How does a small protein hold on to a surface where greasy side chains, charges and bare backbone lie side by side? That was the problem posed by our target, a periplasmic heavy metal sensor. Covering such a site displaces water, and polar groups that lose their water need new partners. Every structure and outcome I describe came from comparing computed complexes, and none was measured.

The target sequence was: MKKLLPVLAVLLSPTFAAAEGEHVHSSPYAGQEQSLSADDIAALETGAGLGLAKAAELNGMPGPSHVLTMKTELHLNGEQEDRTRNIFQRMRREAIAEGKRLVAGEQALESAFRERSINHGGLREHLRRIEASRAKLRYIHLAAHLAMLHVLSVGQIDRYNELRGYSR

The starting design, an 87-residue minibinder, was: MRDPSDQTRELIRQFVSGRISREELKEALSRLVEEGHGLEVFVLLEAYANMLARRGTARAEAKRIGLRELRRELFTEREQRIYRRWF

This is the structural model for those sequences.
């Protein structure tokens, strides 16, 4: 499979993450009501994290994906590896399902404008559904990071942060 | 075994130990990236560079620099920013 370039999550909600270090044609403007690109659709439909768990990751709460990649460097035992894999697979399965719902919601909103069938009530209902999906998608990723706190020791979390370059 | 993380780890360890050259490591990791395993390659290159940085020997520093330069050769700046925030 070709390398999927993950599309950094363009948070289209007011809770956007202003991505540090995105300076050329950055997405802050694109986060407002813009149609999803093909890359955004691919990322959402494959369950990519897209920075949705930045609040947890950058504050000392590792997610399951990189923990699995670094299982040997973190000295995971067999039980920890199995639990991490289960957290990851549940998160990925749920994120794929919700990502598809989010894509469908955005496409339905665009279609309603294209067909000129949208009114204020319809607009409000479309946005309510989209934002509910977006919030649930963010919860799915953040909850996976919370779950990892029950698997990893404090020492393993500290080592994770060292290996990722977050700490010395 | 076909676990990309295990393959990547083994290759990086061979380079760090001097069993393969930087060019041999690049060729092997390039194939893993082409097979769609770029995220695992990026994360492990970063992890091993950070481990080497703490050793404090000239040999470890030379290997760290080699891994850093290889990461820059395998991935664009945009890809590196994305992977650093992928979680």
């Amino acid at each position: 499979m070709k390398k999927l370039l993950p599309v950094l999550a363009v948070l289209l909600s007011p809770t956007f993450a202003a991505a540090e270090g995105e300076h050329v044609h950055s997405s802050p403007y694109a986060g407002q009501e813009q149609s999803l690109s093909a890359d955004d659709i691919a990322a959402l439909e494959t369950g990519a994290g897209l920075g949705l768990a930045k609040a947890a990751e950058l504050n000392g709460m590792p997610g399951p994906s990189h923990v699995l990649t670094m299982k040997t460097e973190l000295h995971l035992n067999g039980e920890q590896e199995d639990r991490t894999r289960n957290i990851f697979q549940r998160m990925r399965r749920e994120a794929i399902a919700e990502g598809k719902r989010l894509v469908a919601g955005e496409q339905a909103l665009e279609s309603a404008f294209r067909e000129r069938s949208i009114n204020h009530g319809g607009l409000r209902e479309h946005l309510r559904r989209i934002e509910a999906s977006r919030a649930k998608l963010r919860y799915i990723h953040l909850a996976a990071h919370l779950a990892m706190l029950h698997v990893l020791s404090v020492g393993q979390i500290d080592r994770y942060n060292e290996l990722r370059g977050y700490s010395r | 075994m076909r676990d990309p993380s295990d393959q990547t780890r083994e290759l990086i360890r061979q380079f760090v130990s001097g069993r393969i050259s930087r060019e041999e490591l690049k060729e092997a990791l390039s194939r893993l990236v082409e097979e769609g395993h770029g995220l695992e390659v990026f994360v492990l290159l970063e992890a091993y560079a950070n481990m080497l940085a703490r050793r404090g020997t000239a040999r470890a520093e030379a290997k760290r620099i080699g891994l850093r330069e290889l990461r820059r050769e395998l991935f664009t700046e945009r890809e590196q920013r994305i992977y650093r925030r992928w979680f």

At the outset, the binder's third helix lay across target His66, Thr69, Met70 and Leu163. Its first helix reached target Glu73, and its tail rested near target Gly51. Each round mutated the best design so far, which I call the parent.

When R85N was introduced into the parent, predicted binding improved. Binder Arg85, in the fifth helix, had sat close to target Lys54, positive charge beside positive charge. The neutral asparagine settled against target Gly51, and new backbone hydrogen bonds linked binder Tyr83 to target His66 and binder Trp86 to target Ser65. Relief of repulsion probably outweighed the losses, which included a salt bridge to target Lys71. This variant became the parent.

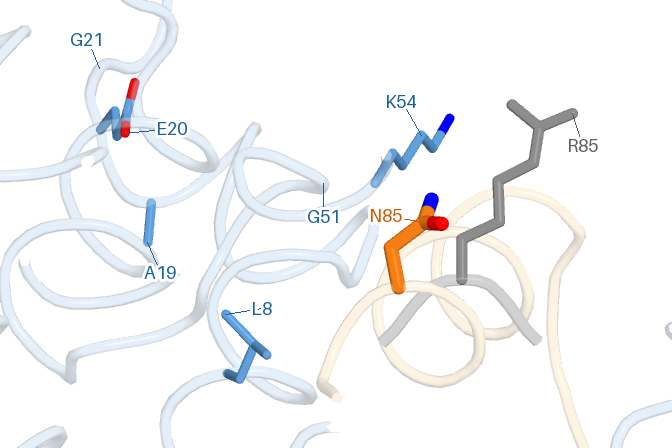
R85N near target Gly51 and Lys54, with the old side chain in gray, the new one in orange and target residues in blue. Dashes in these pictures mark polar contacts in a single prediction; a bond that most other predictions lack is treated as absent in the text.

Carrying D3E, the binder was essentially unchanged in predicted binding. In the opening loop, the longer glutamate kept the salt bridge to target Lys71 and added one to target Arg85, but also approached the like charge of target Glu81. Those effects may have cancelled, and the parent stayed.

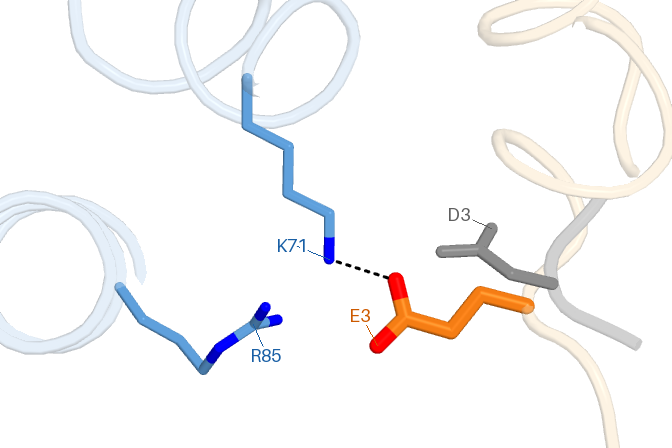
D3E with target Lys71 and Arg85.

Variant L25A, modelled against the target, showed no real change in affinity. Neither leucine nor alanine made a lasting target contact from this position in the second helix, and the mutation was set aside.

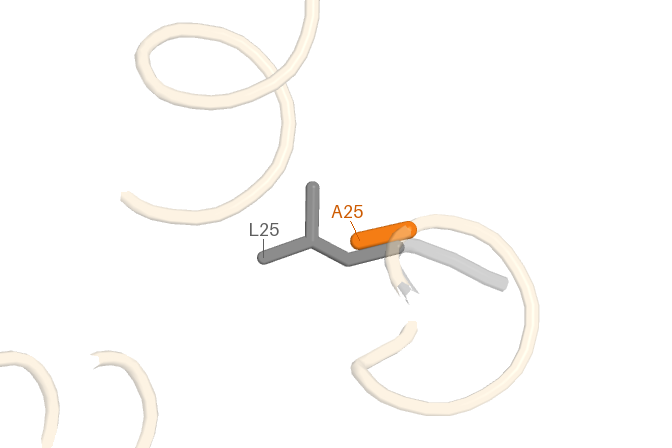
L25A, with no target residue near enough to draw.

Next R2M was examined, and computed binding was unaffected. It removed a positive charge from the opening loop, but neither side chain engaged the target consistently. The parent kept its arginine.

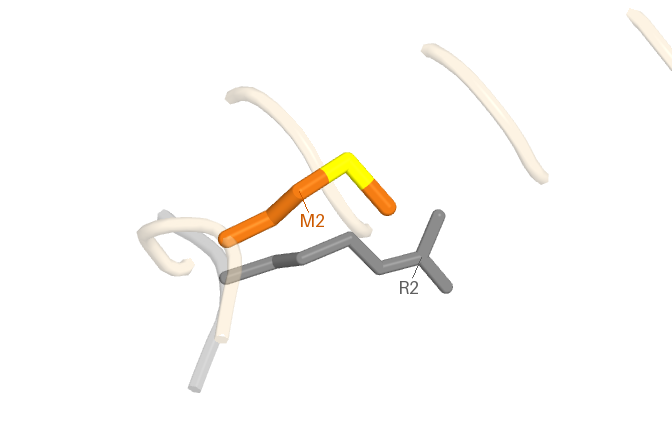
R2M, with no target residue within drawing range.

The way I read the prediction, R9A/E40D/E46F was a loss for binding. Binder Arg9, in the first helix, had hydrogen-bonded to target Thr72 and the backbone of Thr69 while pairing with Glu73; alanine merely grazed Glu73. In the third helix, Asp40 added a hydrogen bond to target Thr69, while Phe46 leaned on target Arg164 where glutamate had made a salt bridge. The binder shifted, and its tail lost backbone bonds to target Ser65 and His66. New salt bridges elsewhere apparently did not compensate. No single mutation could be blamed, and all were dropped.

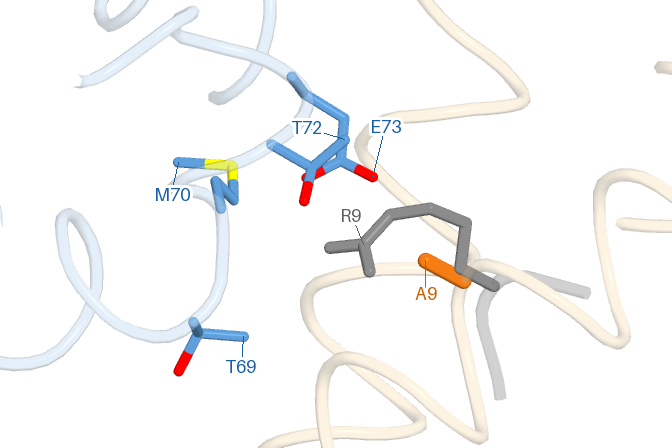
R9A with target Thr69, Met70, Thr72 and Glu73.

Once L44E was made, the binder was predicted to grip far more loosely than the parent. Leu44, in the third helix, had rested against target Thr69. The glutamate instead paired with target Arg85, with the binder docked in a different orientation. I suspect the original arrangement could not accommodate a charge in place of that hydrocarbon. Leucine stayed.

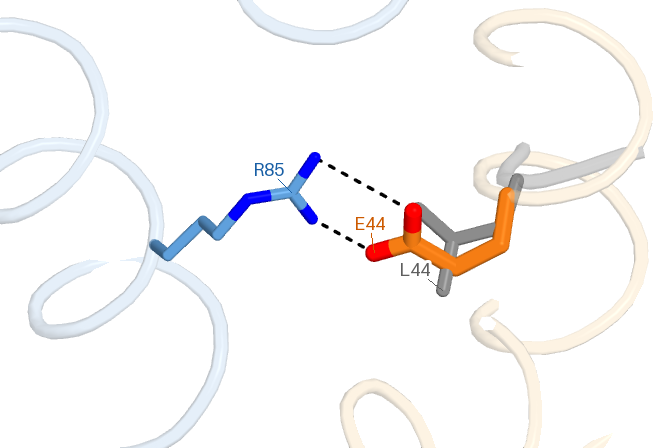
L44E with target Arg85, the old binder overlaid on the new pose.

When V43E went into the parent, modelled binding declined steeply. Val43, also in the third helix, had nestled among target His66, Thr69 and Met70. Glutamate hydrogen-bonded to the first two but gave up Met70, and the tail's backbone bonds to target Ser65 and His66 were disrupted. The new hydrogen bonds probably could not repay the cost of stripping water from a carboxylate, and the mutation was discarded.

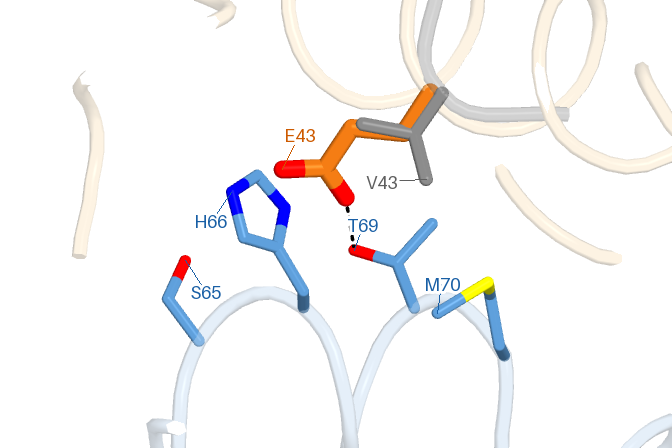
V43E with target Ser65, His66, Thr69 and Met70.

Carrying D3E/R55E/F87D, the binder was improved in predicted binding, and it became the parent. Glu3 again bridged to target Lys71 and Arg85, while position 55 in the third helix had no persistent contact before or after. At the binder's terminus, Phe87 had spread across target Gly51, Ala53, Lys54, Glu57, His66 and His145. Aspartate tucked against target Gly63 and Pro64 and hydrogen-bonded to both backbone and side chains of Ser65 and His66, while its own backbone bonded to target His141 and His145.

Target Ser65 and His66 lay at the start of a helix, where exposed amide groups typically welcome a carboxylate. Since D3E alone had been neutral, F87D seemed the likeliest contributor, although this round did not isolate it.

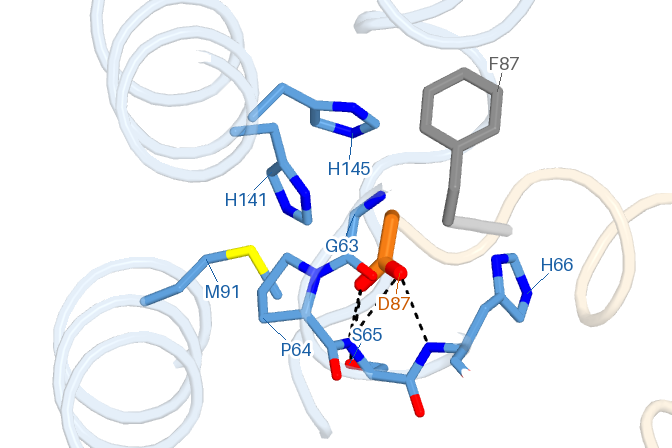
F87D with target Gly63, Pro64, Ser65, His66, His141 and His145.

Variant E40H/E46W/E77R showed a loss in computed affinity against that new parent. His40 added a hydrogen bond to target Thr69, and Arg77, in the fifth helix, gave up only a faint brush with target Gly21. Trp46 lay against target Arg164 without the former salt bridge, and binder Arg84 lost its backbone bond to that same arginine. An aromatic residue at position 46 had again accompanied a decline, which suggested, without proving, that the charge pair mattered. None of these mutations was kept.

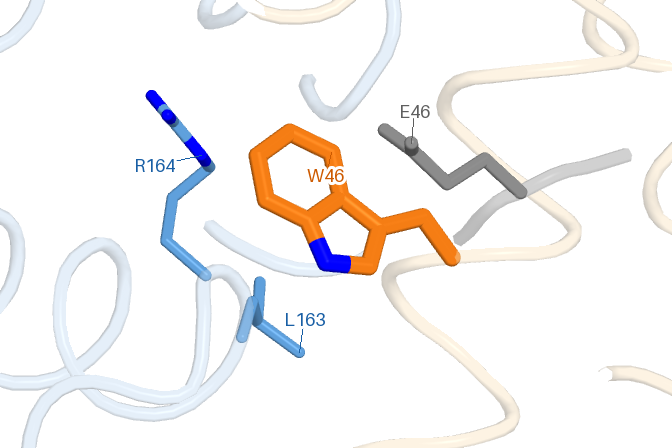
E46W with target Leu163 and Arg164.

Then R9T/V43T/A47F was examined, and predicted binding was greatly diminished. The short Thr9 lost the arginine's whole network with target Thr69, Thr72 and Glu73. Thr43 put a hydroxyl where valine had a methyl and, like glutamate before it, lost target Met70. Phe47 kept alanine's contacts with target Met70 and Leu163 but extended to Glu73. Lost bonds, added polarity and crowding could each have contributed, and the parent stood.

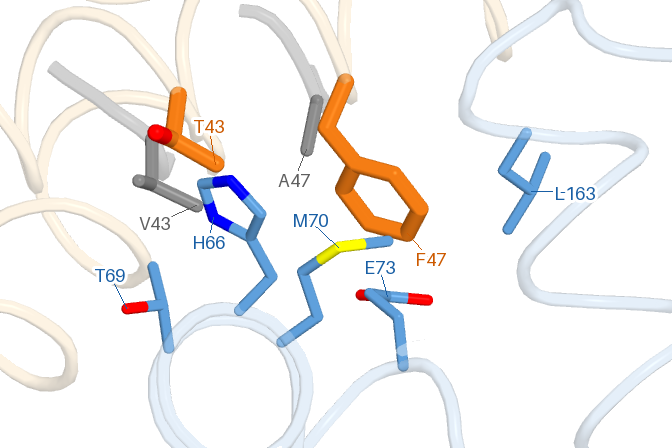
V43T and A47F with target His66, Thr69, Met70, Glu73 and Leu163.

As I saw it, R84M was a loss for modelled binding. This fifth-helix residue bonded to target Arg164 through its backbone, and methionine did so too, so the local contacts did not explain the result. Farther away, binder Glu3 lost its bridge to target Arg85 and binder Ser5 left target Thr69, hinting at an indirect effect. Arginine was retained.

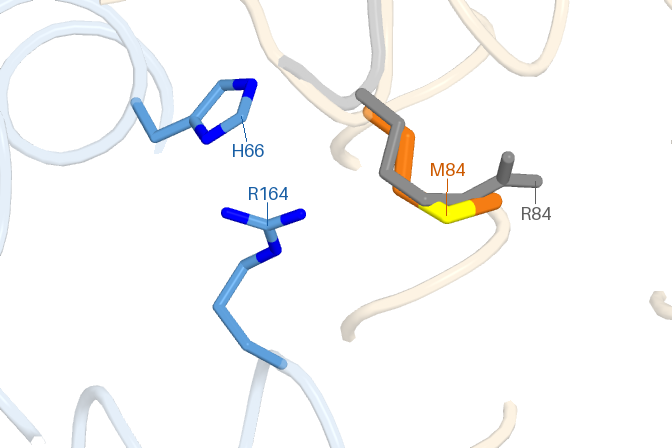
R84M with target His66 and Arg164.

Once R54H was made, the binder was expected to grip about as tightly as the parent. From the third helix, Arg54 had formed a salt bridge with target Glu162 and a hydrogen bond to the backbone of target Arg168; histidine only skimmed Glu162. Perhaps those bonds were worth little at the edge of the site, where water competes well. The parent was unchanged.

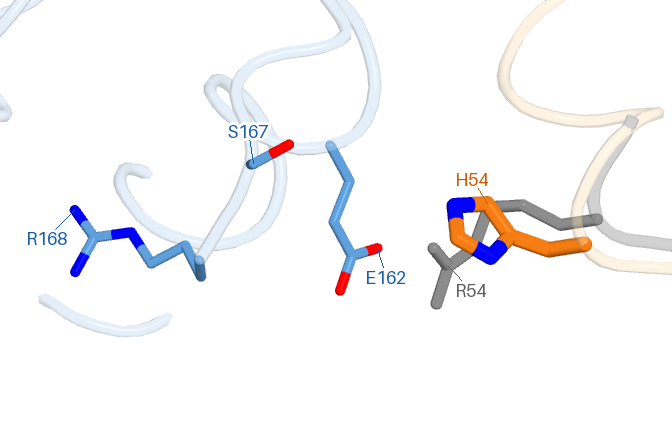
R54H with target Glu162, Ser167 and Arg168.

When Y83H was introduced, predicted binding held steady. This fifth-helix position bonded to target His66 through the binder's backbone, which histidine supplied just as tyrosine had. The mutation was not carried forward.

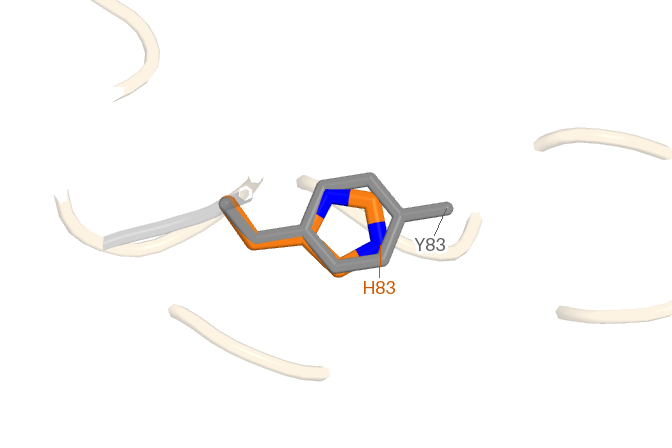
Y83H, with no target residue close enough to appear.

Carrying D87T, the binder was severely impaired in computed binding. Threonine touched target Met91, hydrogen-bonded to His141 and made a backbone-to-backbone bond with Ser65, but aspartate's side-chain network with target Ser65 and His66 was gone. Binder Asn85 also lost its backbone bond to target Gly51. A neutral hydroxyl apparently could not replace a carboxylate at the start of that helix, and Asp87 stayed.

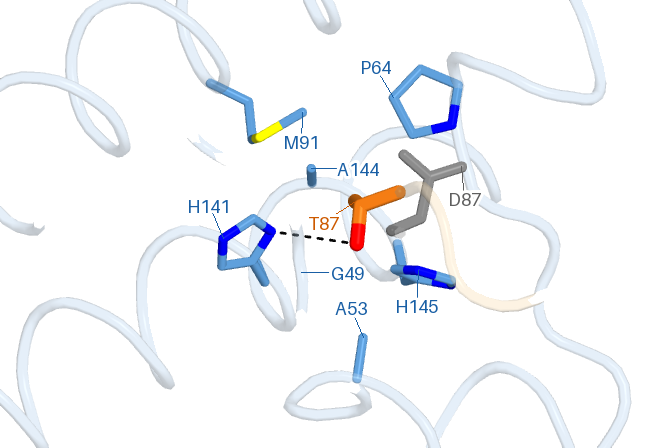
D87T with target Pro64, Met91, His141 and His145.

Variant E77S showed no appreciable change in predicted affinity. Glu77, in the fifth helix, had scarcely reached target Gly21, and serine found no regular partner, so there seemed little to lose. The parent remained.

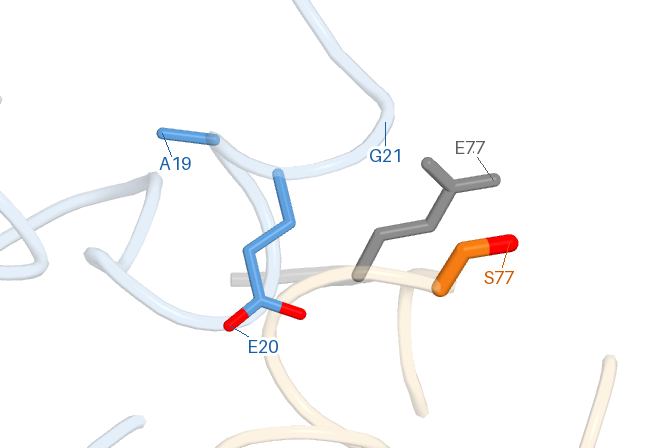
E77S with target Ala19, Glu20 and Gly21.

Here Y83F was examined, and modelled binding was unaffected. Removing the tyrosine hydroxyl left the backbone bond to target His66 intact, consistent with what histidine had shown at this position. Tyrosine was kept.

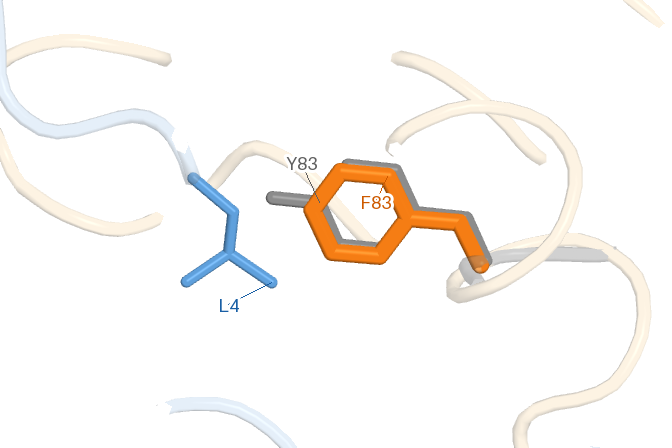
Y83F with target Leu4.

The best design overall was therefore the one from round eight, carrying D3E/R55E/R85N/F87D. It was predicted to bind far better than the starting design, and its interface was modelled with confidence.

Its sequence was: MREPSDQTRELIRQFVSGRISREELKEALSRLVEEGHGLEVFVLLEAYANMLAREGTARAEAKRIGLRELRRELFTEREQRIYRNWD

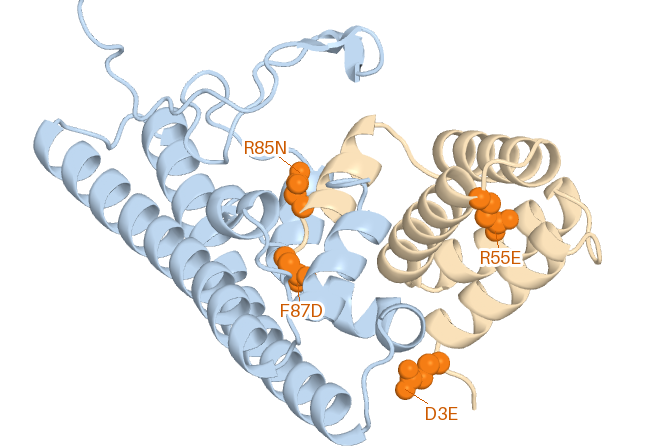
The whole final complex, with the target in pale blue, the binder in pale orange and side chains that differ from the start as orange spheres.

So what did this target want from a binder? The predictions favored a nonpolar face on the third helix, with Val43 and Leu44 covering the patch formed by target His66, Thr69 and Met70. They favored aspartate at binder position 87, bonded to target Ser65 and His66, and neutral asparagine over arginine at position 85, beside target Lys54. They also preferred arginine to methionine at position 84, for unclear reasons.

More tentatively, since these positions changed only in combinations, they favored binder Arg9 opposite target Glu73, binder Glu46 opposite target Arg164, and a small residue at position 47. Binder positions 2, 3, 25, 54, 77 and 83 tolerated the single mutations tried. What the predictions argued against most clearly was putting a carboxylate into the nonpolar face, or taking away the one that met the start of the target's helix.